Engineer: The target is a bacterial protein annotated as pyrrolo-quinoline quinone.

Target sequence: MPRPKRTATSLPQRAEREPTATMNTTPPKPMQISDLIFIGIKGSVIALSRATGEQVWVTHLKGWDFVNLEVHDNKLYAMCHGEIFCLDPLTGDGLWHNPLRGFGTGLATLALAGAAPSGNAPALAEERHRAARAAASAA

Starting minibinder sequence: QRRVDIEYEIEPGDSDRPYRVRYRGARPAASLDGLARVTFRLDRPLDEYSDEEQRELFDAAERALKRDFPEFADSDDYVNRFRPR

Backbone model:
């Protein structure tokens, strides 16, 4: 069924549902990337406030899969379901996407030239070390 | 081609459906850059839904989007945001 376009018209002008109690008292200063924690989990990227632990945004990428993240230079790169997404770390909006067609959906690692090493991928590093030891033992 | 911002509301369904996804509208985005943004407005923050409820939300949302915008059936050039109303 073709839908050549939908009539414009946005969000209802009614205010969003009442935020949590914390948001009702939110201070006026702008959010910075350093105020956030980023979690890749179950096909989604979640940003939380470092100060309160409250959810700031959630972007669902694909599936229910492991999500590998790297944040560098004001960009958030997320590998999920064999695909890579680039998101705005402050809003969770999508900047670009590459489905990496033809490479399957397995786990992948990220490397960014000029990025400081991430301290936040220990599980992936441990899995690679475990797999390498297992392969060496079997051979 | 112009980036689009699309809005939905998700409501509790009836006995036959866990959720009802109601289209609210779409508008051209302020910027030509970036992926389409699809926002699903929820009764409460996503972390207040159980894992099973979240899976059902994501499935219902995807079905609604691809039914209303068939161009996304073969394209993943969008991201979905789940936010309270």
């Amino acid at each position: 069924m073709p839908r050549p376009k939908r009539t414009a018209t946005s969000l209802p002008q009614r205010a969003e549902r009442e935020p949590t109690a914390t948001m009702n008292t939110t201070p006026p200063k702008p959010m910075q990337i350093s105020d956030l924690i980023f979690i890749g989990i179950k096909g989604s990227v979640i940003a939380l406030s470092r100060a309160t632990g409250e959810q700031v945004w959630v972007t669902h990428l694909k599936g229910w899969d492991f999500v590998n993240l790297e944040v560098h230079d004001n960009k958030l790169y997320a590998m999920c379901h064999g695909e890579i997404f680039c998101l705005d770390p402050l809003t969770g909006d999508g900047l670009w996407h590459n489905p990496l067609r033809g490479f399957g959906t397995g786990l992948a690692t990220l490397a960014l030239a000029g990025a400081a090493p991430s301290g936040n991928a220990p599980a992936l590093a441990e899995e690679r070390h475990r797999a390498a030891r297992a392969a060496a033992s079997a051979a | 081609q112009r980036r689009v911002d699309i809005e939905y509301e998700i409501e509790p369904g009836d006995s036959d459906r866990p959720y009802r996804v109601r289209y609210r509208g779409a508008r051209p985005a302020a910027s030509l850059d970036g992926l389409a943004r699809v926002t699903f407005r929820l009764d409460r923050p996503l972390d207040e839904y159980s894992d099973e409820e979240q899976r059902e939300l994501f499935d219902a949302a995807e079905r609604a989007l691809k039914r209303d915008f068939p161009e996304f059936a073969d394209s993943d050039d969008y991201v979905n945001r789940f936010r309270p109303r």

Analyst: All structures and effects here come from computation and have not been measured by experiment.

Engineer: What does L35E/D68S/R85H do to the binder? L35 pairs its backbone with target G94 and rests against G94, W96 and H97. D68 bonds to target R3 and R6, while R85 has no stable partner.

Analyst: It is predicted to be very damaging, with no reliable bound arrangement. A carboxylate may be costly where leucine covers aromatic rings, though losing the salt bridge to R6 could also matter.

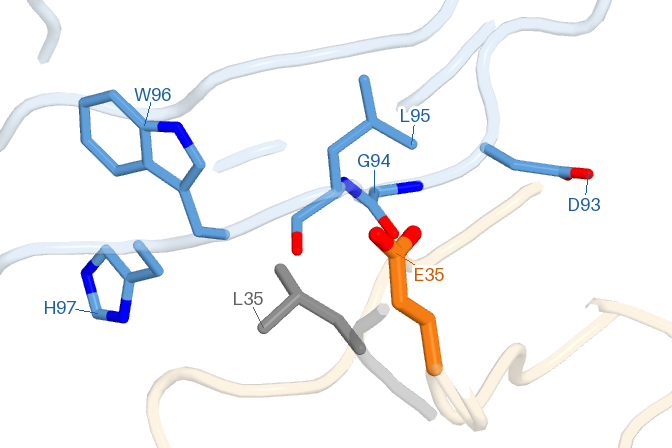
L35E beside target G94, W96 and H97, with the old side chain gray, the new one orange and target residues blue. Throughout, dashed lines are the polar contacts of just the one model drawn; some don't hold up in repeat predictions, and the text doesn't count them.

Engineer: How about R37H/L46Q/R81S? Both arginines form salt bridges with target D93, and L46 lies against target V58.

Analyst: That comes out far behind in the prediction, and the binder cannot be placed with confidence. Histidine and serine are shorter and mostly or wholly neutral, so D93 probably loses its charge partners. L46Q may contribute too.

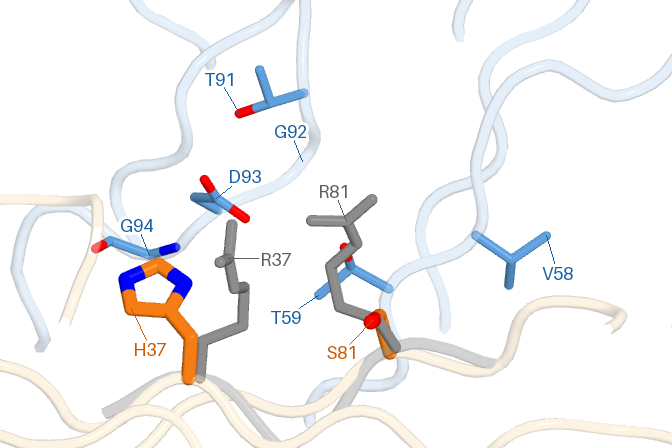
R81S and R37H near target T59, T91 and D93.

Engineer: And F58H/F82I? The binder's helical F58 sits against target H60 and W64, and F82, on its fourth strand, meets H60.

Analyst: The pair is computed to be unfavorable. H58 keeps the same neighbors, but the binder shifts, and I82 leaves H60 to touch target V58 and pair with its backbone. Poorer nonpolar cover around H60 is a possible cause.

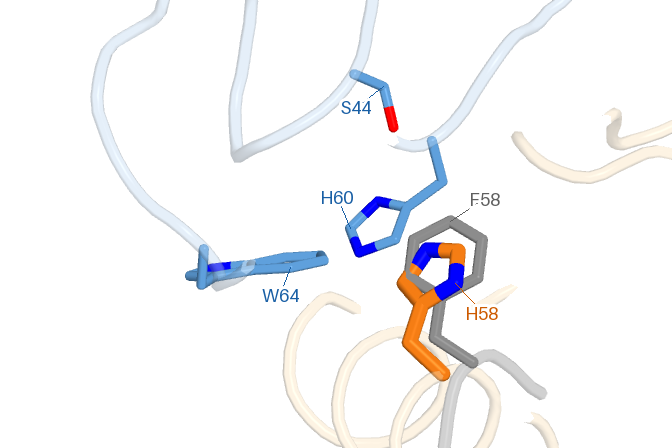
F58H with target H60 and W64.

Engineer: What happens with R41K/Y78Q? R41 only grazes target E16, and Y78 just brushes target F85.

Analyst: It is predicted to weaken binding greatly, leaving no convincing complex. Such faint contacts don't explain that. Both positions lie on strands, so they may support the binder's own sheet.

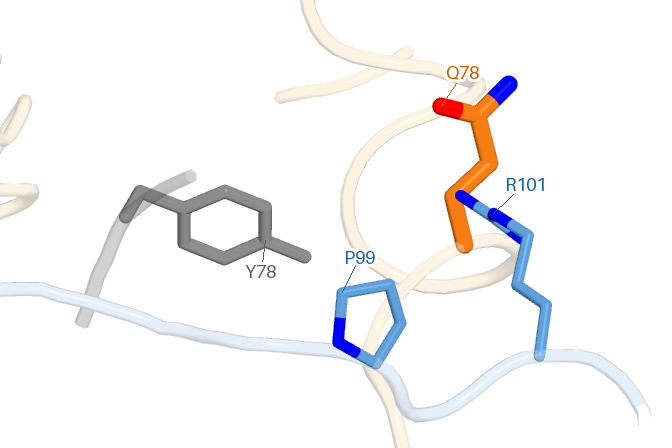
Y78Q with target P99 and R101.

Engineer: Take N80A/R83H, both on the fourth strand. N80 pairs backbone to backbone with target H60, and R83 makes no lasting contact.

Analyst: This mutant comes out ahead in the prediction and becomes the parent sequence. A80 keeps the pairing, which needs no particular side chain. As the binder resettles, S75 gains a backbone hydrogen bond with target H97, D76 packs against target K62, and K66 approaches that lysine's like charge. A smaller residue at 80 may ease the fit, but the two substitutions aren't separated.

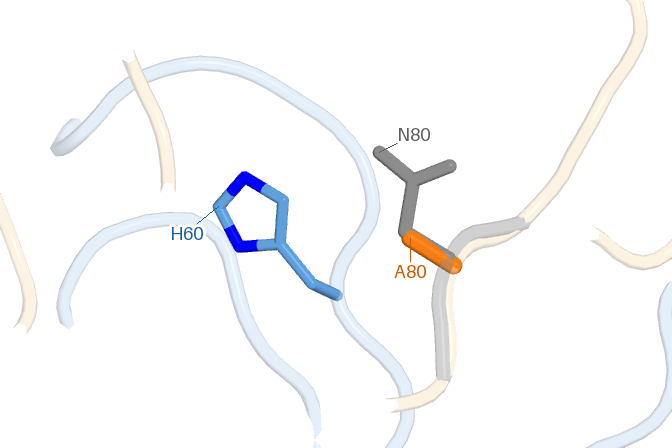
N80A beside target H60.

Engineer: From there, what about E62D/A80N/P84S? Binder E62 lightly touches target K62, A80 pairs with target H60, and P84 has no regular partner.

Analyst: The mutant is computed to be highly unfavorable. N80 still pairs with H60, but D62 loses touch with the target, the binder moves, and the contacts just gained by S75 and D76 disappear. New ones from R81 to target G92 and F82 to target V58 evidently don't compensate. This fits a preference for alanine at 80 without proving it.

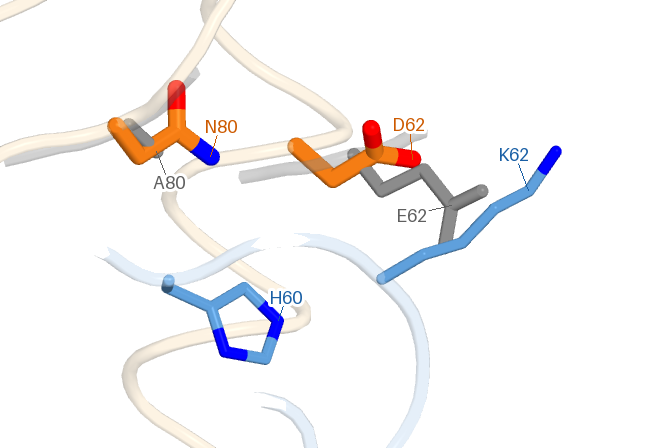
A80N and E62D with target H60 and K62.

Engineer: How does D74R/R81Q fare? D74 skims target R101. R81 now hydrogen-bonds to target T59 and the T91 backbone, besides its salt bridge to D93.

Analyst: It is predicted to weaken binding. Q81 keeps those hydrogen bonds and adds the G92 backbone, but cannot supply a charge for D93. R74 makes a backbone hydrogen bond with R101, while S75 loses its bond with H97. I suspect the missing salt bridge, although placing one arginine near another may also cost something.

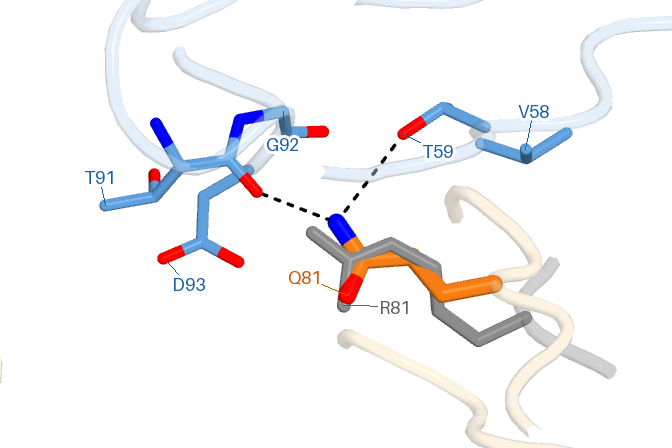
R81Q among target T59, T91, G92 and D93.

Engineer: What of E48K/R55S/H83Q? Of these, only R55 consistently meets the target, lying against W64.

Analyst: The prediction puts it far behind. S55 still reaches W64, but the binder shifts and R81 stops packing against target T59. Serine presumably covers an indole ring less well than a long arginine does, though the other substitutions could share the blame.

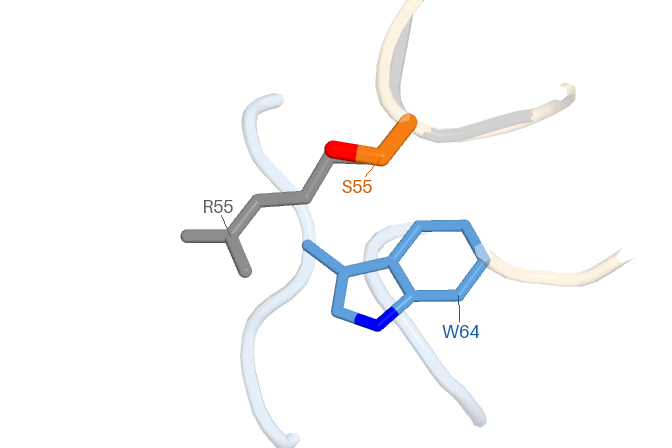
R55S against target W64.

Engineer: Consider D51L/F58L/D76K. D51 forms a salt bridge with target K42 and touches W64, and F58 meets target H60 and W64. D76 pairs with target K62, bonds through backbone with H97, and sits near the like-charged E83.

Analyst: This is predicted to be severely damaging, and no dependable binding mode emerges. It removes the acidic partners of K42 and K62 and may bring a positive charge near the latter. That is a plausible cause, but the individual costs are unknown.

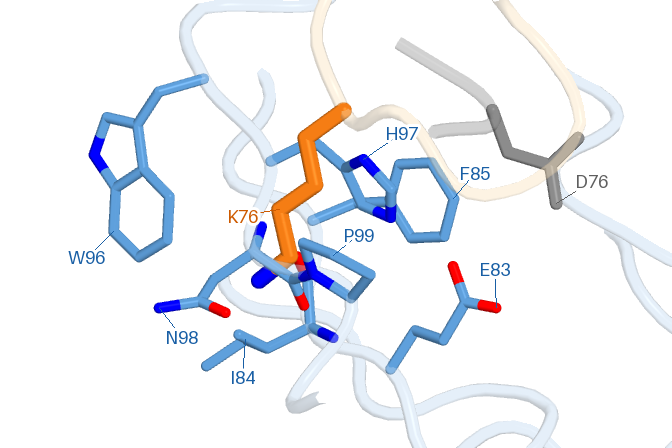
D76K near target E83, F85 and H97.

Engineer: And F58V/D74A/D76G? Again F58 lies against target H60 and W64, D74 is at the edge of R101, and D76 engages K62 and H97.

Analyst: The combination is computed to be favorable and is carried forward. In a shifted pose, binder V58 touches H60, G63 and W64, and E62 hydrogen-bonds to the target's G63 backbone. A74 and G76 make backbone hydrogen bonds with R101 and H97, respectively, while D51 leaves W64 and S75 loses its H97 bond. So the K62 salt bridge is dispensable here. Smaller side chains may allow a closer fit, and removing D76 may relieve repulsion from E83.

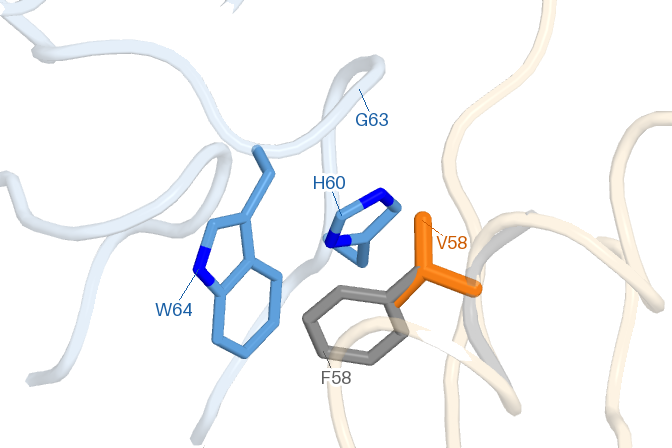
F58V with target H60, G63 and W64.

Engineer: What does S15P/L46F do to this parent sequence? Both are loop positions, currently without steady target contacts.

Analyst: It comes out far behind in the prediction, with no trustworthy placement of the binder. Interface contacts offer no explanation. Proline restricts the backbone and might distort its loop.

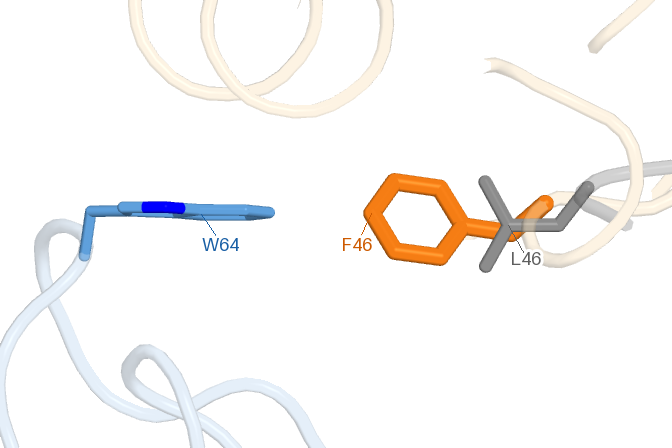
L46F with target W64.

Engineer: How about Y8E/D33E/L46F? None of the original residues stays in contact with the target.

Analyst: That is computed to be very unfavorable. The new residues make no steady contact either, yet the binder moves and its R3 gains a salt bridge with target D93. The cause is unclear, though trading an aromatic strand residue for a charge could unsettle the fold.

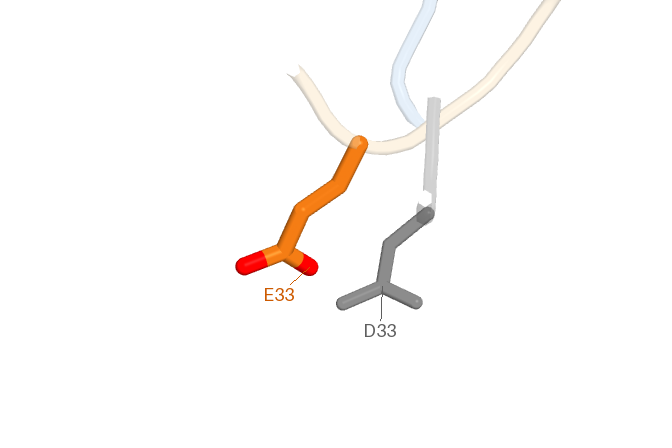
D33E, with no target residue near enough to be drawn.

Engineer: What about P28F/D77L/H83Q? D77 hydrogen-bonds to target H97, while P28 and H83 have no persistent partners.

Analyst: It is predicted to weaken binding sharply, and the complex becomes uncertain. Leucine's side chain cannot hydrogen-bond, which may cost the link to H97. Replacing the proline could also alter the binder's shape.

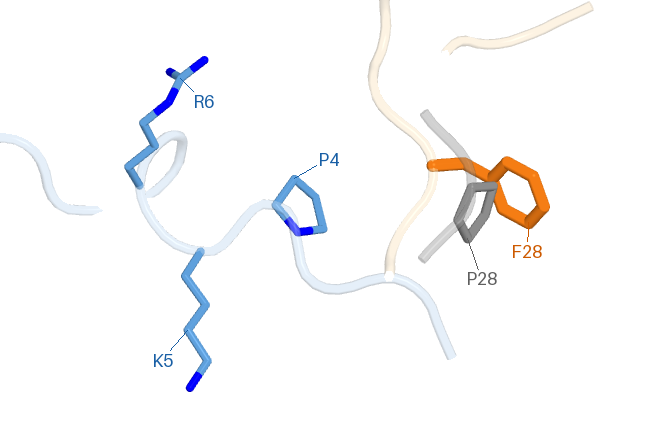
P28F near target P4, K5 and R6.

Engineer: Take A26Y/L35P/V58M. A26 has no steady contact, L35 pairs with target G94 and covers W96 and H97, and binder V58 fits against target H60, G63 and W64.

Analyst: This is predicted to be highly damaging, without a credible docking position. Proline lacks an amide hydrogen and may disrupt the backbone pairing with G94. Methionine could also crowd the space that valine fills.

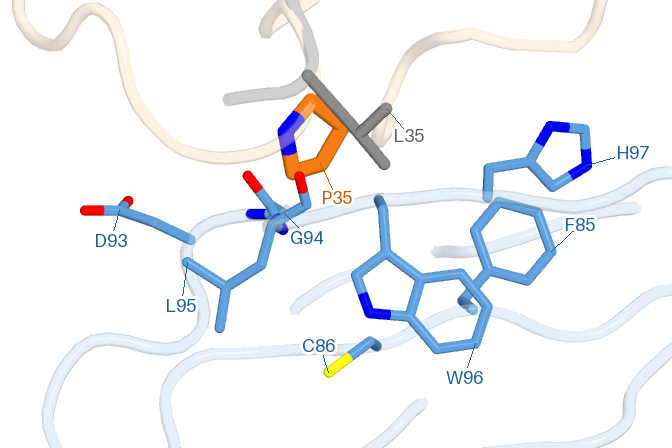
L35P beside target G94, W96 and H97.

Engineer: And R27K/E62A/D77P? R27 has no fixed partner, E62 hydrogen-bonds to the target's G63 backbone, and D77 to its H97.

Analyst: The mutant falls far behind in the prediction, and its position on the target is unresolved. Neither alanine nor proline has a side chain that accepts hydrogen bonds, so both polar links are probably lost. Proline may also strain the loop leading into the fourth strand.

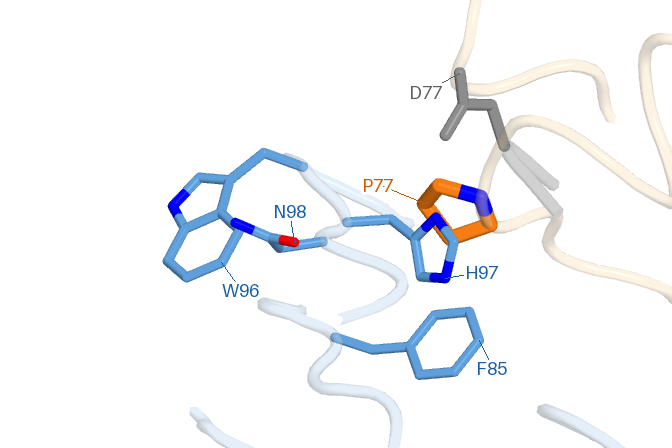
D77P near target F85, W96 and H97.

Engineer: How does R27Y/S75Q/V79L do? R27 makes no lasting contact, S75 grazes target H97 and R101, and V79 nestles against target T59 and G94.

Analyst: It is computed to be strongly unfavorable and yields no well-defined complex. Valine suits strands, and the longer leucine might push the paired backbones apart, though I can't single it out.

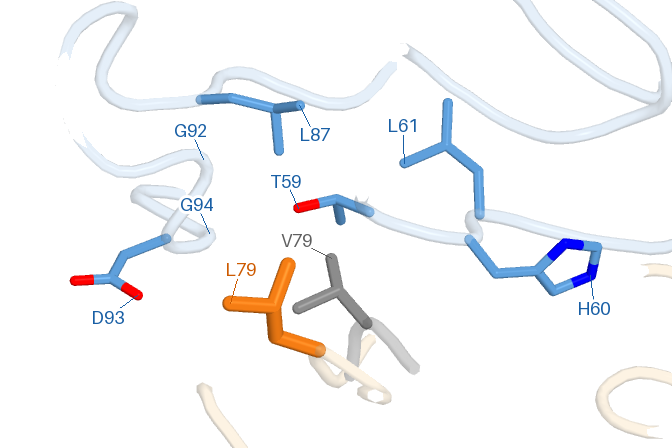
V79L among target T59, L61 and G94.

Engineer: What happens with L35F/F69M? L35 sits on target G94, W96 and H97, and F69 has no stable contact there.

Analyst: The pair is predicted to weaken binding substantially. F35 keeps the backbone pairing and its neighbors, even adding target L95, but the binder shifts. Touching more of the target need not mean fitting better: the ring may be too bulky, or M69 may support the fold less well.

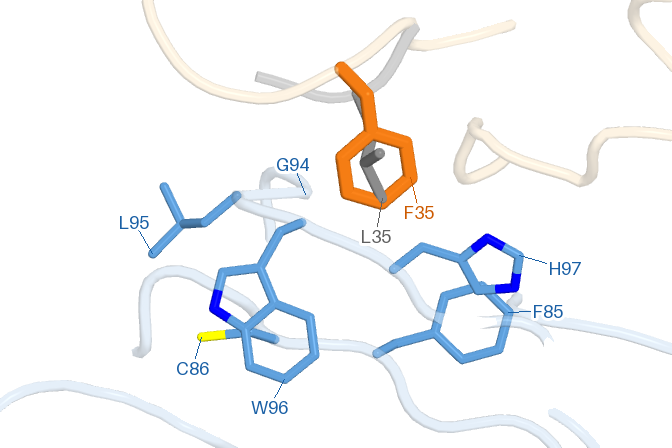
L35F with target G94, L95, W96 and H97.

Engineer: What about I6L/L46F/H83L? None of these residues holds a contact with the target.

Analyst: This mutant is predicted to be advantageous and becomes the parent sequence. The new side chains form no steady contacts either, so the interface doesn't explain the gain, and better packing within the binder is only a guess. L46F also appears in two mutants that fare badly, so it cannot be judged apart from its companions.

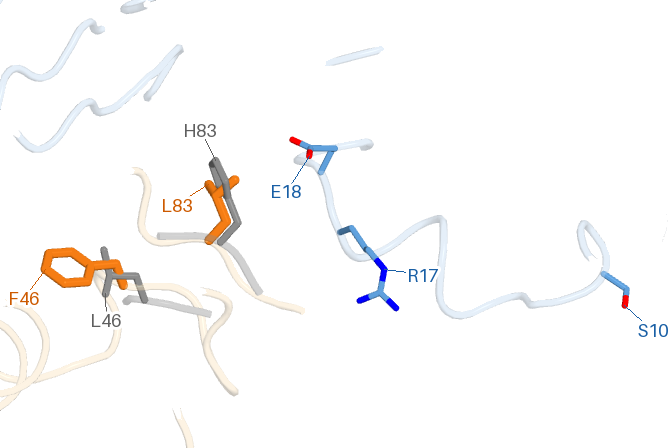
H83L and L46F with target S10, R17 and E18.

Engineer: And L35R/F82L? L35 still pairs with target G94 and covers W96 and H97, while F82 leans on target H60.

Analyst: It is computed to be very unfavorable, with no reliable bound pose. Arginine brings a charge to a largely aromatic patch, and leucine removes the ring beside H60. Every replacement at 35 accompanies a large loss, which suggests leucine suits it, although none comes alone.

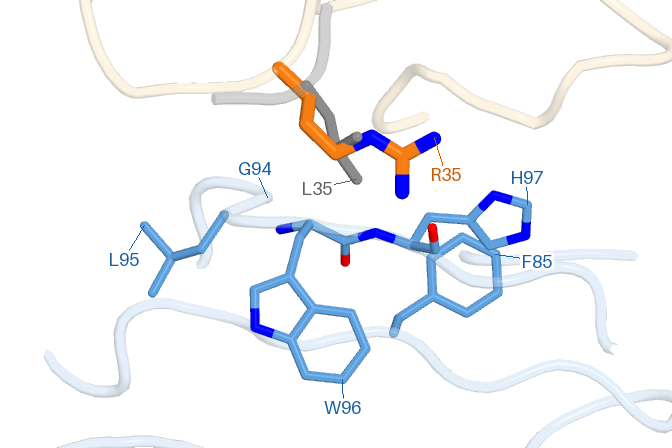
L35R near target F85, G94, W96 and H97.

Engineer: Which design is best overall?

Analyst: The one carrying I6L/L46F/F58V/D74A/D76G/N80A/R83L. It comes out far ahead of the start in the prediction, with a confidently modelled interface.

Final sequence: QRRVDLEYEIEPGDSDRPYRVRYRGARPAASLDGLARVTFRLDRPFDEYSDEEQRELVDAAERALKRDFPEFAASGDYVARFLPR

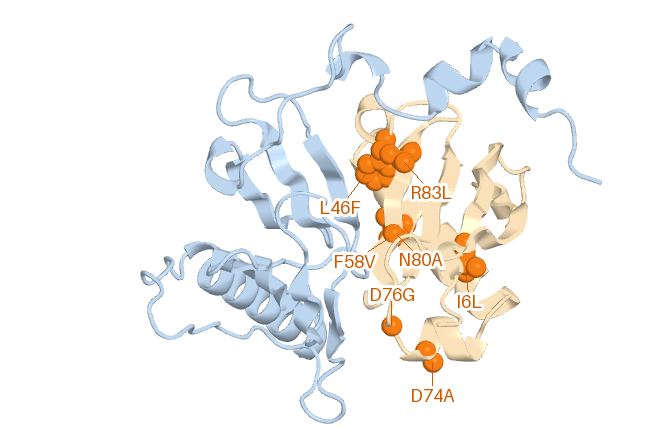
The final complex, with the target pale blue, the binder pale orange and side chains that differ from the start as orange spheres.

Engineer: What does this target want from a binder?

Analyst: The predictions favor backbone pairing from binder positions 35 and 80 to target G94 and H60, supported by well-sized nonpolar side chains: leucine at 35 against W96 and H97, valine at 79 against T59 and G94, and valine at 58, alanine at 80 and phenylalanine at 82 around H60. Binder V58 also joins the long Q54 and R55 side chains in covering target W64.

Around that core, they favor arginines at 37 and 81 for target D93, an acid at 51 for K42, and hydrogen-bond acceptors at 62 and 77 for G63 and H97. Small residues suffice at 74 and 76, where the bonds involve backbone. Since the substitutions come in groups, these preferences are inferences, but the predictions argue against charge, proline or extra bulk at 35, lengthening 79, removing the partners of D93, and assuming that positions without target contacts are free to change.